# Supplementary Note: Residue Swaps in a Minibinder Modelled on a Universal Stress Protein

## Sequences and site

Target, universal stress protein from Desulfopila sp. IMCC35006 (possibly one domain of it): MIRRGIPMKNIQRIVVGIDFSDYSPKILEYASWVAENNSAEIVAVNVINQTRIEEVAADLNDEHFTSEVVQKFIQDETQKRQQQLTELLPQWVSAEVSFRTVVKNGIPYEQILQVVDDEKADILVISSRGRTNFQDYMFGTTAEKIFRHSPISVLSCNLL

Binder, starting design, a 64-residue minibinder: MERREAEVQITFRKPSPDQEQIYEQLLELLLPFLRPRKPNFTVREEPRTDGGSRRVSIELSPPP

The predicted pose of the binder on its target:
């Protein structure tokens, strides 16, 4: 069978959203396979959820809540998650594939899409596992917000 | 997790030649990659009404 010629659009950069769930290894395998076959770079992003930051701020027991305490939390959490990413990616990403890791803080879908824009990503890979009722004030999941707002193709995986 | 089903979805928002090329690349790459682990799968395409988005689902169903 003669294929149409090699696709003109090259996949050169893949952003992968990592939440450290049981699905993170699986979506990394998919991203790695796509990256390997296109000589693309993977940018793995994790987001420190804004609600988690607000919980830390609310747990502070005085008017001495200051930006220093919150900033220290963000700094420490960023270092911890950066280490987790650096340990995770080599386990599931082919040695032939270059990768970088990014930790952001804020609203997950907004921060993930900001990384997509900043990195000029060609595809975004995420887990679409739904969240339960504790977060239903947002009217959906991070994945649904990404599907609605992403400027690029989104590859997702979920357990049924 | 030997018995869990997984759904892989490819969603893109706007019909354009670039997005269609990436969609074709993803399908061509992912189907052979999935075969050794999940020998049976179904591809289903679902048009969406929100601005021309398309969703393609790859459903992995191992035998009972």

The target surface considered here combines three elements. One helix contributes Glu29, Tyr30, Trp33, Val34, Asn37 and Asn38. A strand runs from Val154 to Leu159. Loops add Met8, Asn10, Ile11, Asp122 and the stretch from Ser150 to Ser153. The surface is therefore mixed, with greasy and aromatic side chains beside polar groups and exposed backbone.

The structures and the direction of every binding change are computed predictions; no measurement confirms them. Each mutant is compared with the current lead, the best design so far, which at first is the starting design.

## Helix 1 over the target's helix and first loop

The first mutant carries two swaps in the binder's helix 1, I22V and L29D. The starting design has no reliably predicted placement on the target, so the contacts of the old Ile22 and Leu29 cannot be read. The pair is predicted to be helpful, and the mutant becomes the current lead. In its model, the binder's Val22 rests against the target's Asn10. Asp29 hydrogen-bonds to the target's Asn38, and its backbone bonds to Trp33. An acidic side chain probably suits polar Asn38 better than a greasy one, though the pair does not show which swap matters.

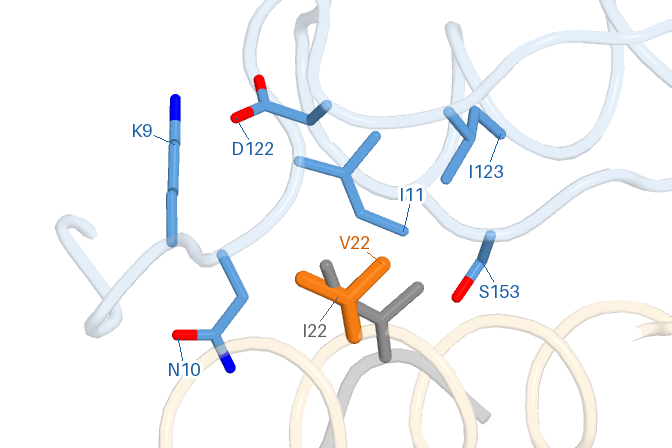
Close-up of I22V, with the old side chain in gray, the new one in orange and target residues including Asn10, Ile11 and Ile123 in blue. Dashes in these pictures mark polar contacts in a single prediction; the text goes by what most predictions agree on, which may be fewer bonds.

The next mutant tests position 29 alone, with D29A. In the current lead, the binder's Asp29 holds the two hydrogen bonds just described, to the target's Trp33 and Asn38. The predicted effect is strongly negative, and the lead stays as it was. The mutant has no dependable pose, so no new contacts can be listed. Alanine's methyl group cannot hydrogen-bond to Asn38, which is a likely part of the loss.

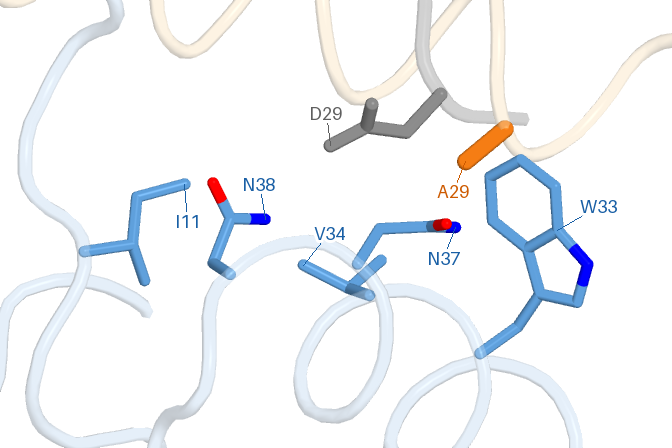
Close-up of D29A on the binder, with the target's Trp33, Asn37 and Asn38 among the residues drawn.

## The pairing strand and the far end of helix 1

Here T11I in the binder's strand 1 is combined with F33G in helix 1. The binder's Thr11 pairs backbone to backbone with the target's Val154, while Phe33 lies against the target's Glu29, Tyr30 and Trp33. This mutant is expected to be a weaker binder, and it is not carried forward. Its placement is too uncertain to show contacts. Glycine removes the aromatic ring that faced Tyr30 and Trp33, which may explain some of the drop; the contribution of T11I stays unknown.

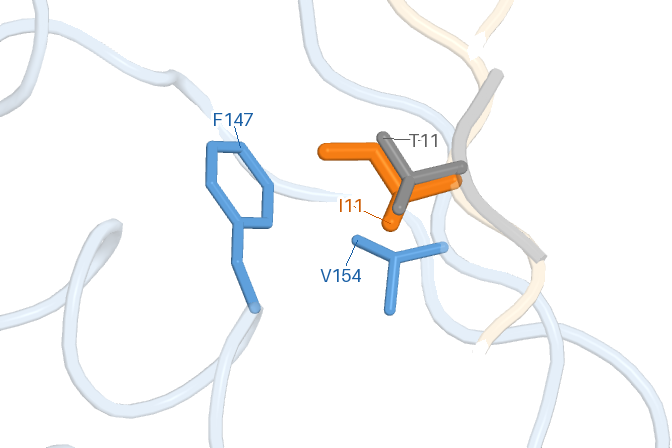
Close-up of T11I on the binder, with the target's Phe147 and Val154.

Two neighbors in strand 1 change next, E7L and V8I. The binder's Glu7 pairs through its backbone with the target's Asn158, and Val8 touches Tyr30. The mutant is expected to be a stronger binder and becomes the current lead. Leu7 keeps the backbone pairing and adds contact with the target's Leu159, while Ile8 reaches both Tyr30 and Leu155. Elsewhere, the binder's Glu5 gives up a backbone bond to Leu160 and gains a salt bridge to Arg129, Ala6 gains a backbone bond to Asn158, and Phe12 now meets Ile152. More nonpolar surface facing nonpolar target residues is the likely benefit, shared between the two swaps.

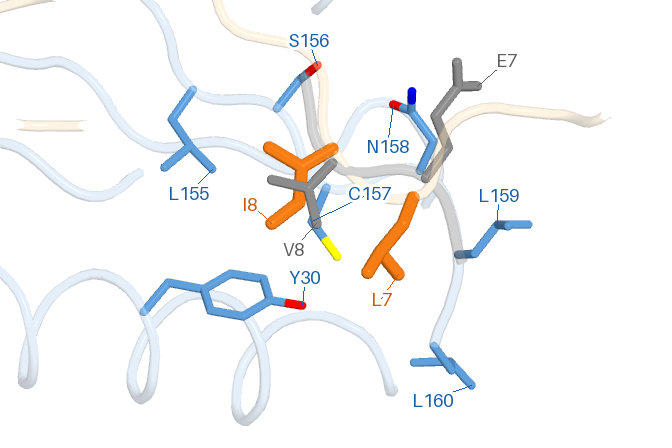
Close-up of E7L and V8I on the binder, with the target's Tyr30, Leu155, Asn158 and Leu159 among the residues drawn.

I10A is a single swap in the same strand. The binder's Ile10 makes only light contact with the target's Val154 and Leu155. Even so, the swap is predicted to be very harmful, and the lead is kept. The model gives no trustworthy pose. Alanine offers much less nonpolar surface than isoleucine, but contacts this light do not fully account for so large a loss.

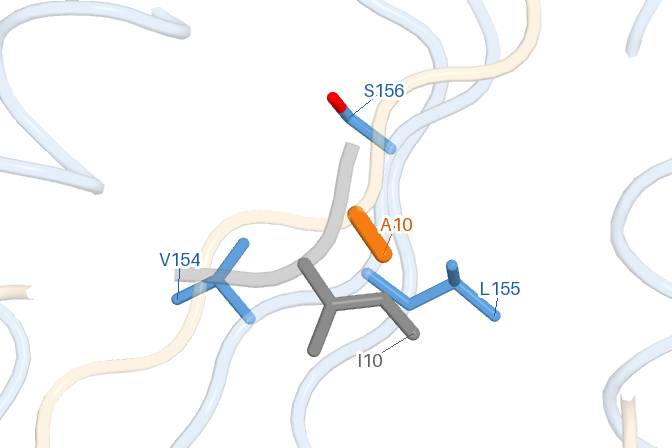
Close-up of I10A on the binder, with the target's Val154, Leu155 and Ser156.

## Where helix 1 begins, and along its length

This mutant joins Q19E, near the start of helix 1, to F33W, near its end. The side chain of the binder's Gln19 hydrogen-bonds to the backbone of the target's Asp122 and Ser153 and to the Ser153 side chain, and it touches Ile152. Phe33 lies on Tyr30 and Trp33. The predicted effect is strongly negative, so the lead does not change. Trp33 of the binder actually touches more of the target, namely Glu29, Tyr30, Trp33 and Leu159, but Glu19 keeps only slight contact with Pro151. Contacts made by the binder's Ile8, Phe12 and Arg13 with the target's Tyr30, Ile152 and Arg148 also disappear. Glutamate brings a negative charge close to Asp122, a plausible problem, although the two swaps are not separated.

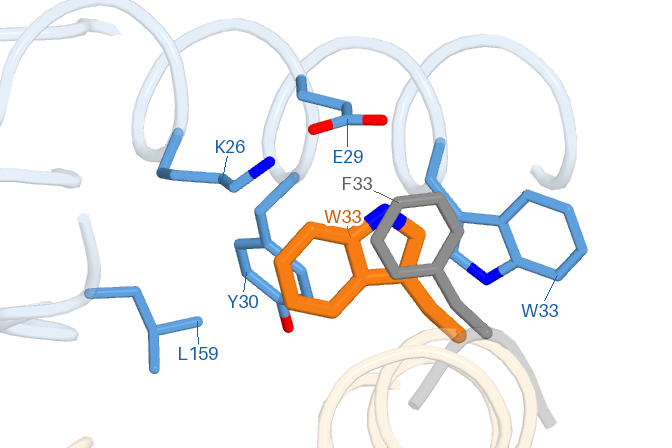
Close-up of F33W on the binder, with the target's Glu29, Tyr30, Trp33 and Leu159 among the residues drawn.

Position 19 changes again, now as Q19D, together with L30W. Gln19 has the hydrogen bonds listed above, and the binder's Leu30 sits against the target's Tyr30, Val34 and Leu155. The mutant is expected to be a much weaker binder and is set aside. No pose can be relied on. Aspartate is shorter than glutamine as well as charged, and tryptophan is far bulkier than leucine; either change could be to blame.

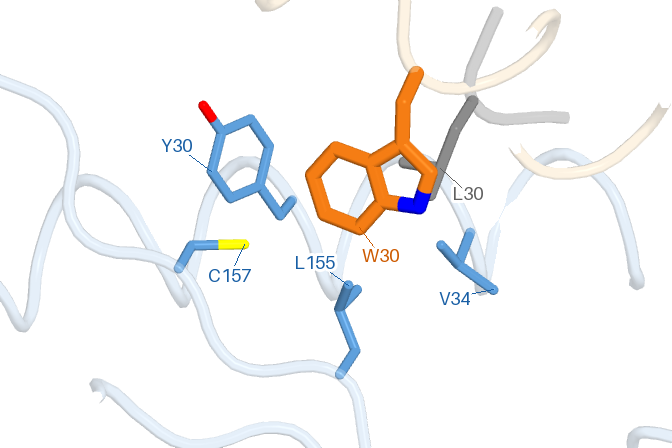
Close-up of L30W on the binder, with the target's Tyr30, Val34, Leu155 and Cys157.

The next pair is F12Y, at the end of strand 1, and V22G, in helix 1. The binder's Phe12 contacts the target's Ile152 and Ser153, and Val22 contacts Asn10, Ile11 and Ile123. Together the swaps are predicted to be very harmful; the current lead remains. Its placement cannot be modelled with confidence. Glycine has no side chain to cover Ile11 and Ile123, a likely cost, but the share due to F12Y is unresolved.

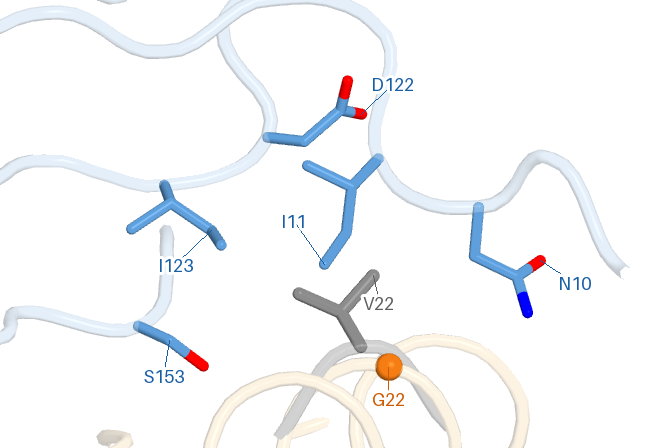
Close-up of V22G on the binder, laid onto the earlier design's pose, with the target's Asn10, Ile11 and Ile123 among the residues drawn.

## Strand 1 and the inner face of helix 1

L7N and Q21H come together in this mutant. The binder's Leu7 pairs with the backbone of the target's Asn158 and covers Leu159, while Gln21 hydrogen-bonds to Asn10. The predicted effect is strongly negative, and nothing is carried forward. Asn7 only grazes Asn158, Leu159 and Leu160, and His21 only grazes Asn10. The binder also loses the Glu5 salt bridge to Arg129, the Ala6 backbone bond to Asn158 and the Phe12 contact with Ile152, although Ile10 gains contact with Leu155. Polar asparagine is probably a poor partner for Leu159, but Q21H may contribute too.

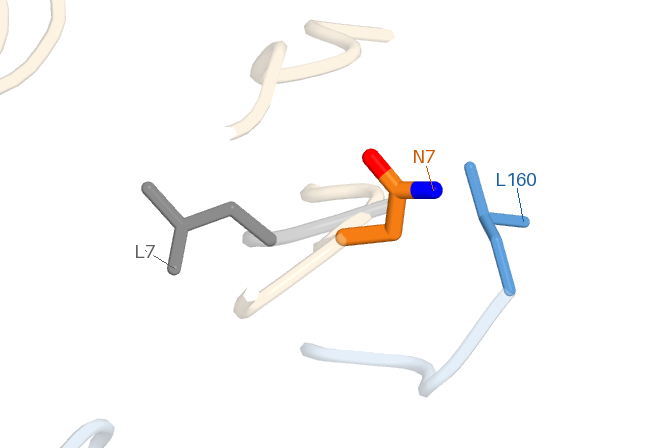
Close-up of L7N, with the old binder laid onto the new pose and the target's Leu160 drawn.

Two helix positions change in the following mutant, Y23V and L26F. The binder's Tyr23 brushes the target's Ser153, whereas Leu26 is set among Val34, Ile123 and Leu155. This combination is expected to be a much weaker binder than the current lead, which stands. The computed placement is not dependable. Phenylalanine is nonpolar like leucine but larger, so size may be the difficulty at position 26; the pair leaves this open.

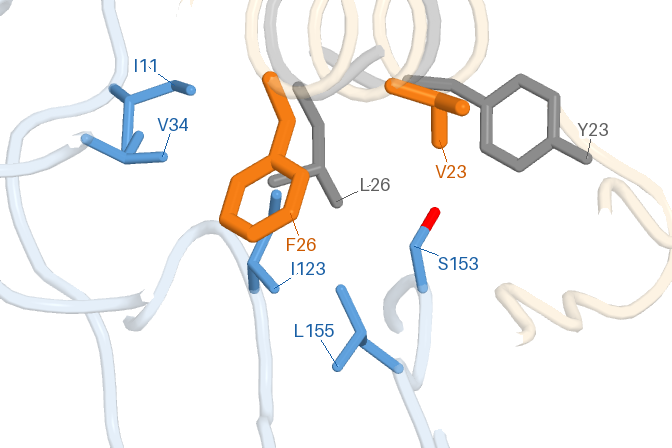
Close-up of Y23V and L26F on the binder, with the target's Val34, Ile123, Ser153 and Leu155 among the residues drawn.

I10K and T11A alter adjacent residues in strand 1. In the current lead, the binder's Ile10 lightly touches the target's Val154 and Leu155, and Thr11 pairs with the backbone of Val154. The pair is predicted to be very harmful and is dropped. There is no reliable pose to inspect. A charged lysine is a poor match for Val154 and Leu155, and I10A alone already gives a large predicted loss, so position 10 may account for much of this one.

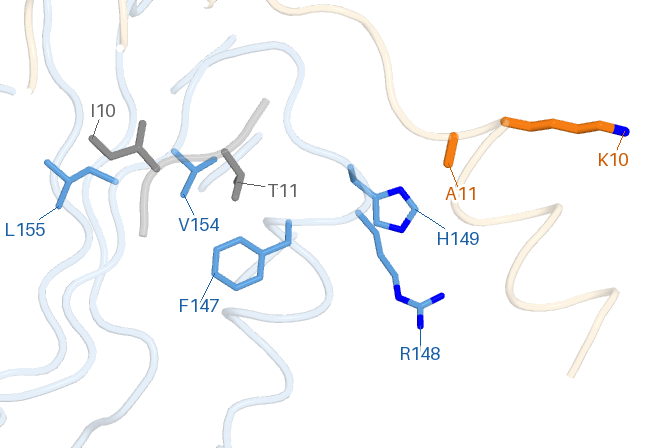
Close-up of I10K and T11A on the binder, laid onto the earlier design's pose, with the target's Phe147, Val154 and Leu155 among the residues drawn.

F12Y returns, this time with L26S. Again the binder's Phe12 meets the target's Ile152 and Ser153, and Leu26 meets Val34, Ile123 and Leu155. The predicted effect is strongly negative, leaving the lead in place. The mutant's position on the target is unclear. Serine is small and polar where leucine covered three nonpolar residues, a likely cause, yet F12Y is never seen alone.

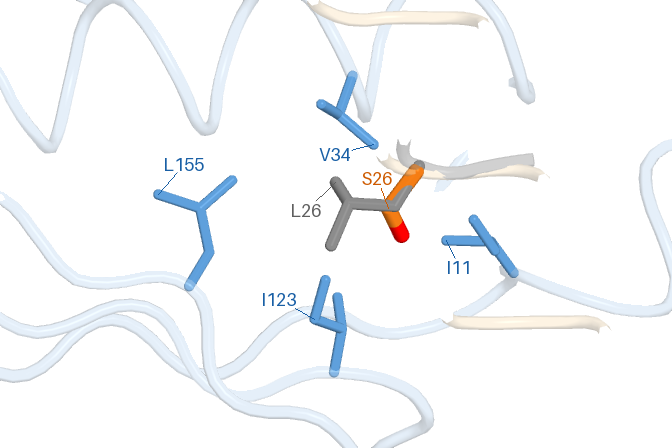
Close-up of L26S on the binder, with the target's Ile11, Val34, Ile123 and Leu155.

## Strand backbone and the helix's polar and greasy spots

Q9R is a single swap in strand 1. The binder's Gln9 pairs backbone to backbone with the target's Ser156. The mutant is expected to be a weaker binder, and the lead is unchanged. Arg9 keeps the same pairing. Away from the swap, the binder loses the Glu5 salt bridge to Arg129, the Ala6 backbone bond to Asn158 and the Phe12 contact with Ile152. These losses accompany the drop, but the contacts do not show why arginine would cause them.

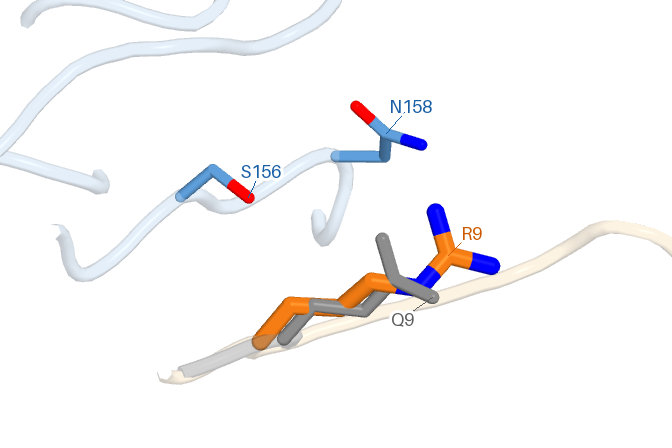
Close-up of Q9R on the binder, with the target's Ser156 and Asn158.

D29E and F33L both fall in helix 1. The binder's Asp29 bonds to the target's Asn38 and, through its backbone, to Trp33; Phe33 lies on Tyr30 and Trp33. The two swaps together are predicted to be very harmful, and the current lead holds. No contacts can be read with confidence. Glutamate keeps the charge but is longer, and leucine is nonpolar but not aromatic, so side-chain length or the missing ring may matter.

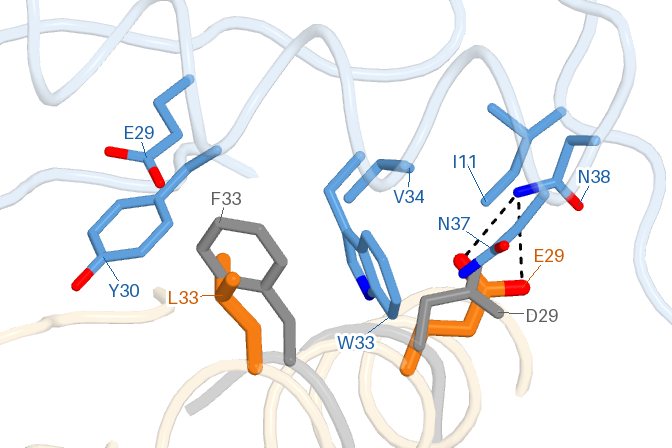
Close-up of D29E and F33L on the binder, with the target's Tyr30, Trp33, Asn37 and Asn38 among the residues drawn.

L26D is paired with F33N. The binder's Leu26 covers the target's Val34, Ile123 and Leu155, and Phe33 covers Tyr30 and Trp33. This is expected to be a much weaker binder, so it goes no further. Its pose is unresolved. Both swaps put polar groups, one of them charged, against largely nonpolar or aromatic surface, which probably costs binding.

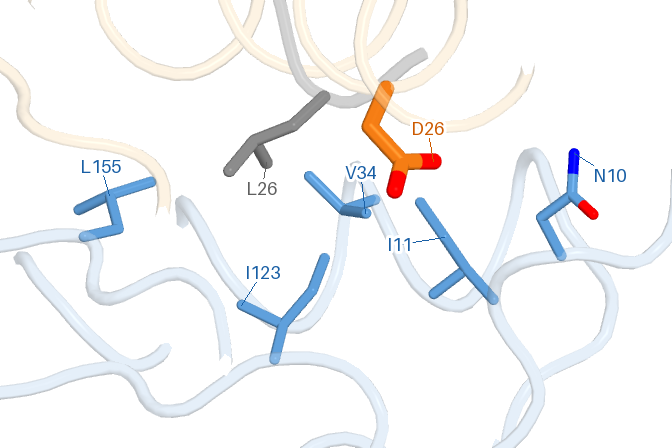
Close-up of L26D on the binder, laid onto the earlier design's pose, with the target's Val34, Ile123 and Leu155 among the residues drawn.

## The end of strand 1 and the loop at 150–153

F12Q changes one residue at the end of strand 1. The binder's Phe12 touches the target's Ile152 and Ser153 without hydrogen-bonding to either. The swap is predicted to be very helpful, and the mutant becomes the current lead. The side chain of Gln12 hydrogen-bonds to the backbone of the target's Pro151 and Ser153 and to the Ser153 side chain, while still touching Ile152 and Ser153. Gln19 also gains a bond to the Pro151 backbone, and Ala6 now contacts Leu159. The Glu5 salt bridge, the Ala6 backbone bond and the Leu7 contact with Leu159 are lost, so none of them seems essential. A neutral amide likely suits this polar loop better than a phenyl ring.

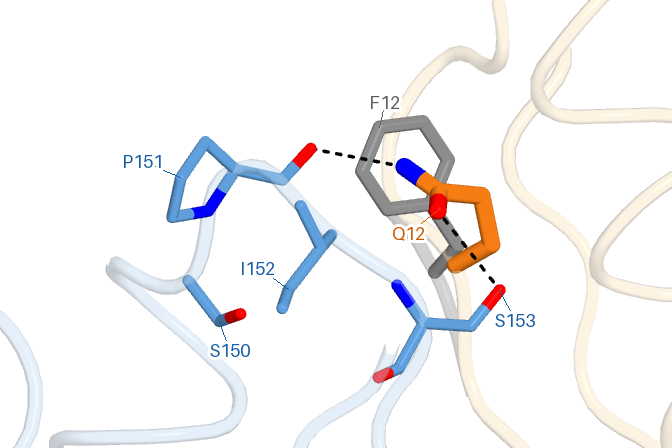
Close-up of F12Q on the binder, with the target's Ser150, Pro151, Ile152 and Ser153.

Q25R is a single swap in helix 1, where the binder's Gln25 rests on the target's Ile11. It is predicted to be harmful, and the lead is retained. Arg25 still touches Ile11 and adds a hydrogen bond to Asn38. Thr11 and Arg13 of the binder also gain contacts, with Phe147, His149 and the Ser150 backbone. Against this, Gln12 loses its bonds to the backbone of Pro151 and Ser153 and its contact with Ile152. That loss may outweigh the gains.

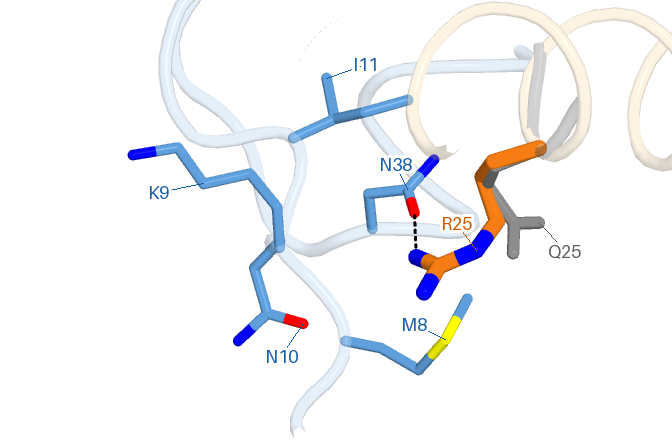
Close-up of Q25R on the binder, with the target's Asn10, Ile11 and Asn38 among the residues drawn.

## The overall best design

The best design is the F12Q mutant, which combines I22V, L29D, E7L, V8I and F12Q. It is predicted to be a much stronger binder than the starting design, with a confidently modelled interface.

Final design: MERREALIQITQRKPSPDQEQVYEQLLEDLLPFLRPRKPNFTVREEPRTDGGSRRVSIELSPPP

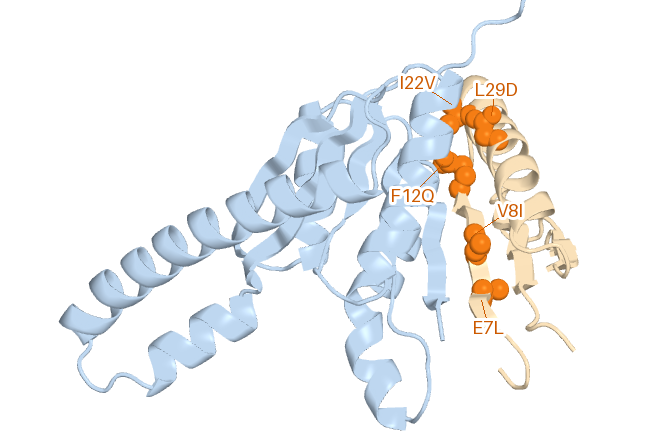
The whole final complex, with the target in pale blue, the binder in pale orange and the side chains that differ from the start shown as orange spheres.

## What this target wants from a binder

The predictions favor a strand that pairs with the target's backbone from Val154 to Leu160, and a helix that covers Tyr30, Trp33, Val34, Ile11 and Ile123. In the strand, position 10 wants a sizeable nonpolar side chain: alanine alone is predicted to be very harmful. Leucine at 7 and isoleucine at 8 are favored as a pair. Position 9 prefers glutamine to arginine, though its contacts do not say why.

Position 12 has the clearest single gain, from a neutral side chain that hydrogen-bonds to the 151–153 loop. Glutamine also looks right at 19, since both acidic replacements fare badly, but always with a second swap present.

In the helix, aspartate at 29 is favored over alanine, and probably over glutamate. Position 26 appears to want leucine, because larger, smaller polar and charged replacements all fail in pairs. Phenylalanine at 33 is the safest choice on the same kind of evidence, and even tryptophan's extra contacts bring no predicted gain. Valine at 22 and leucine at 30 are likewise supported only by paired swaps. At 25, glutamine is preferred to arginine.

What to avoid, then, is charge or lost bulk against the greasy patches, and any new contact that costs the hydrogen bonds to the 151–153 loop.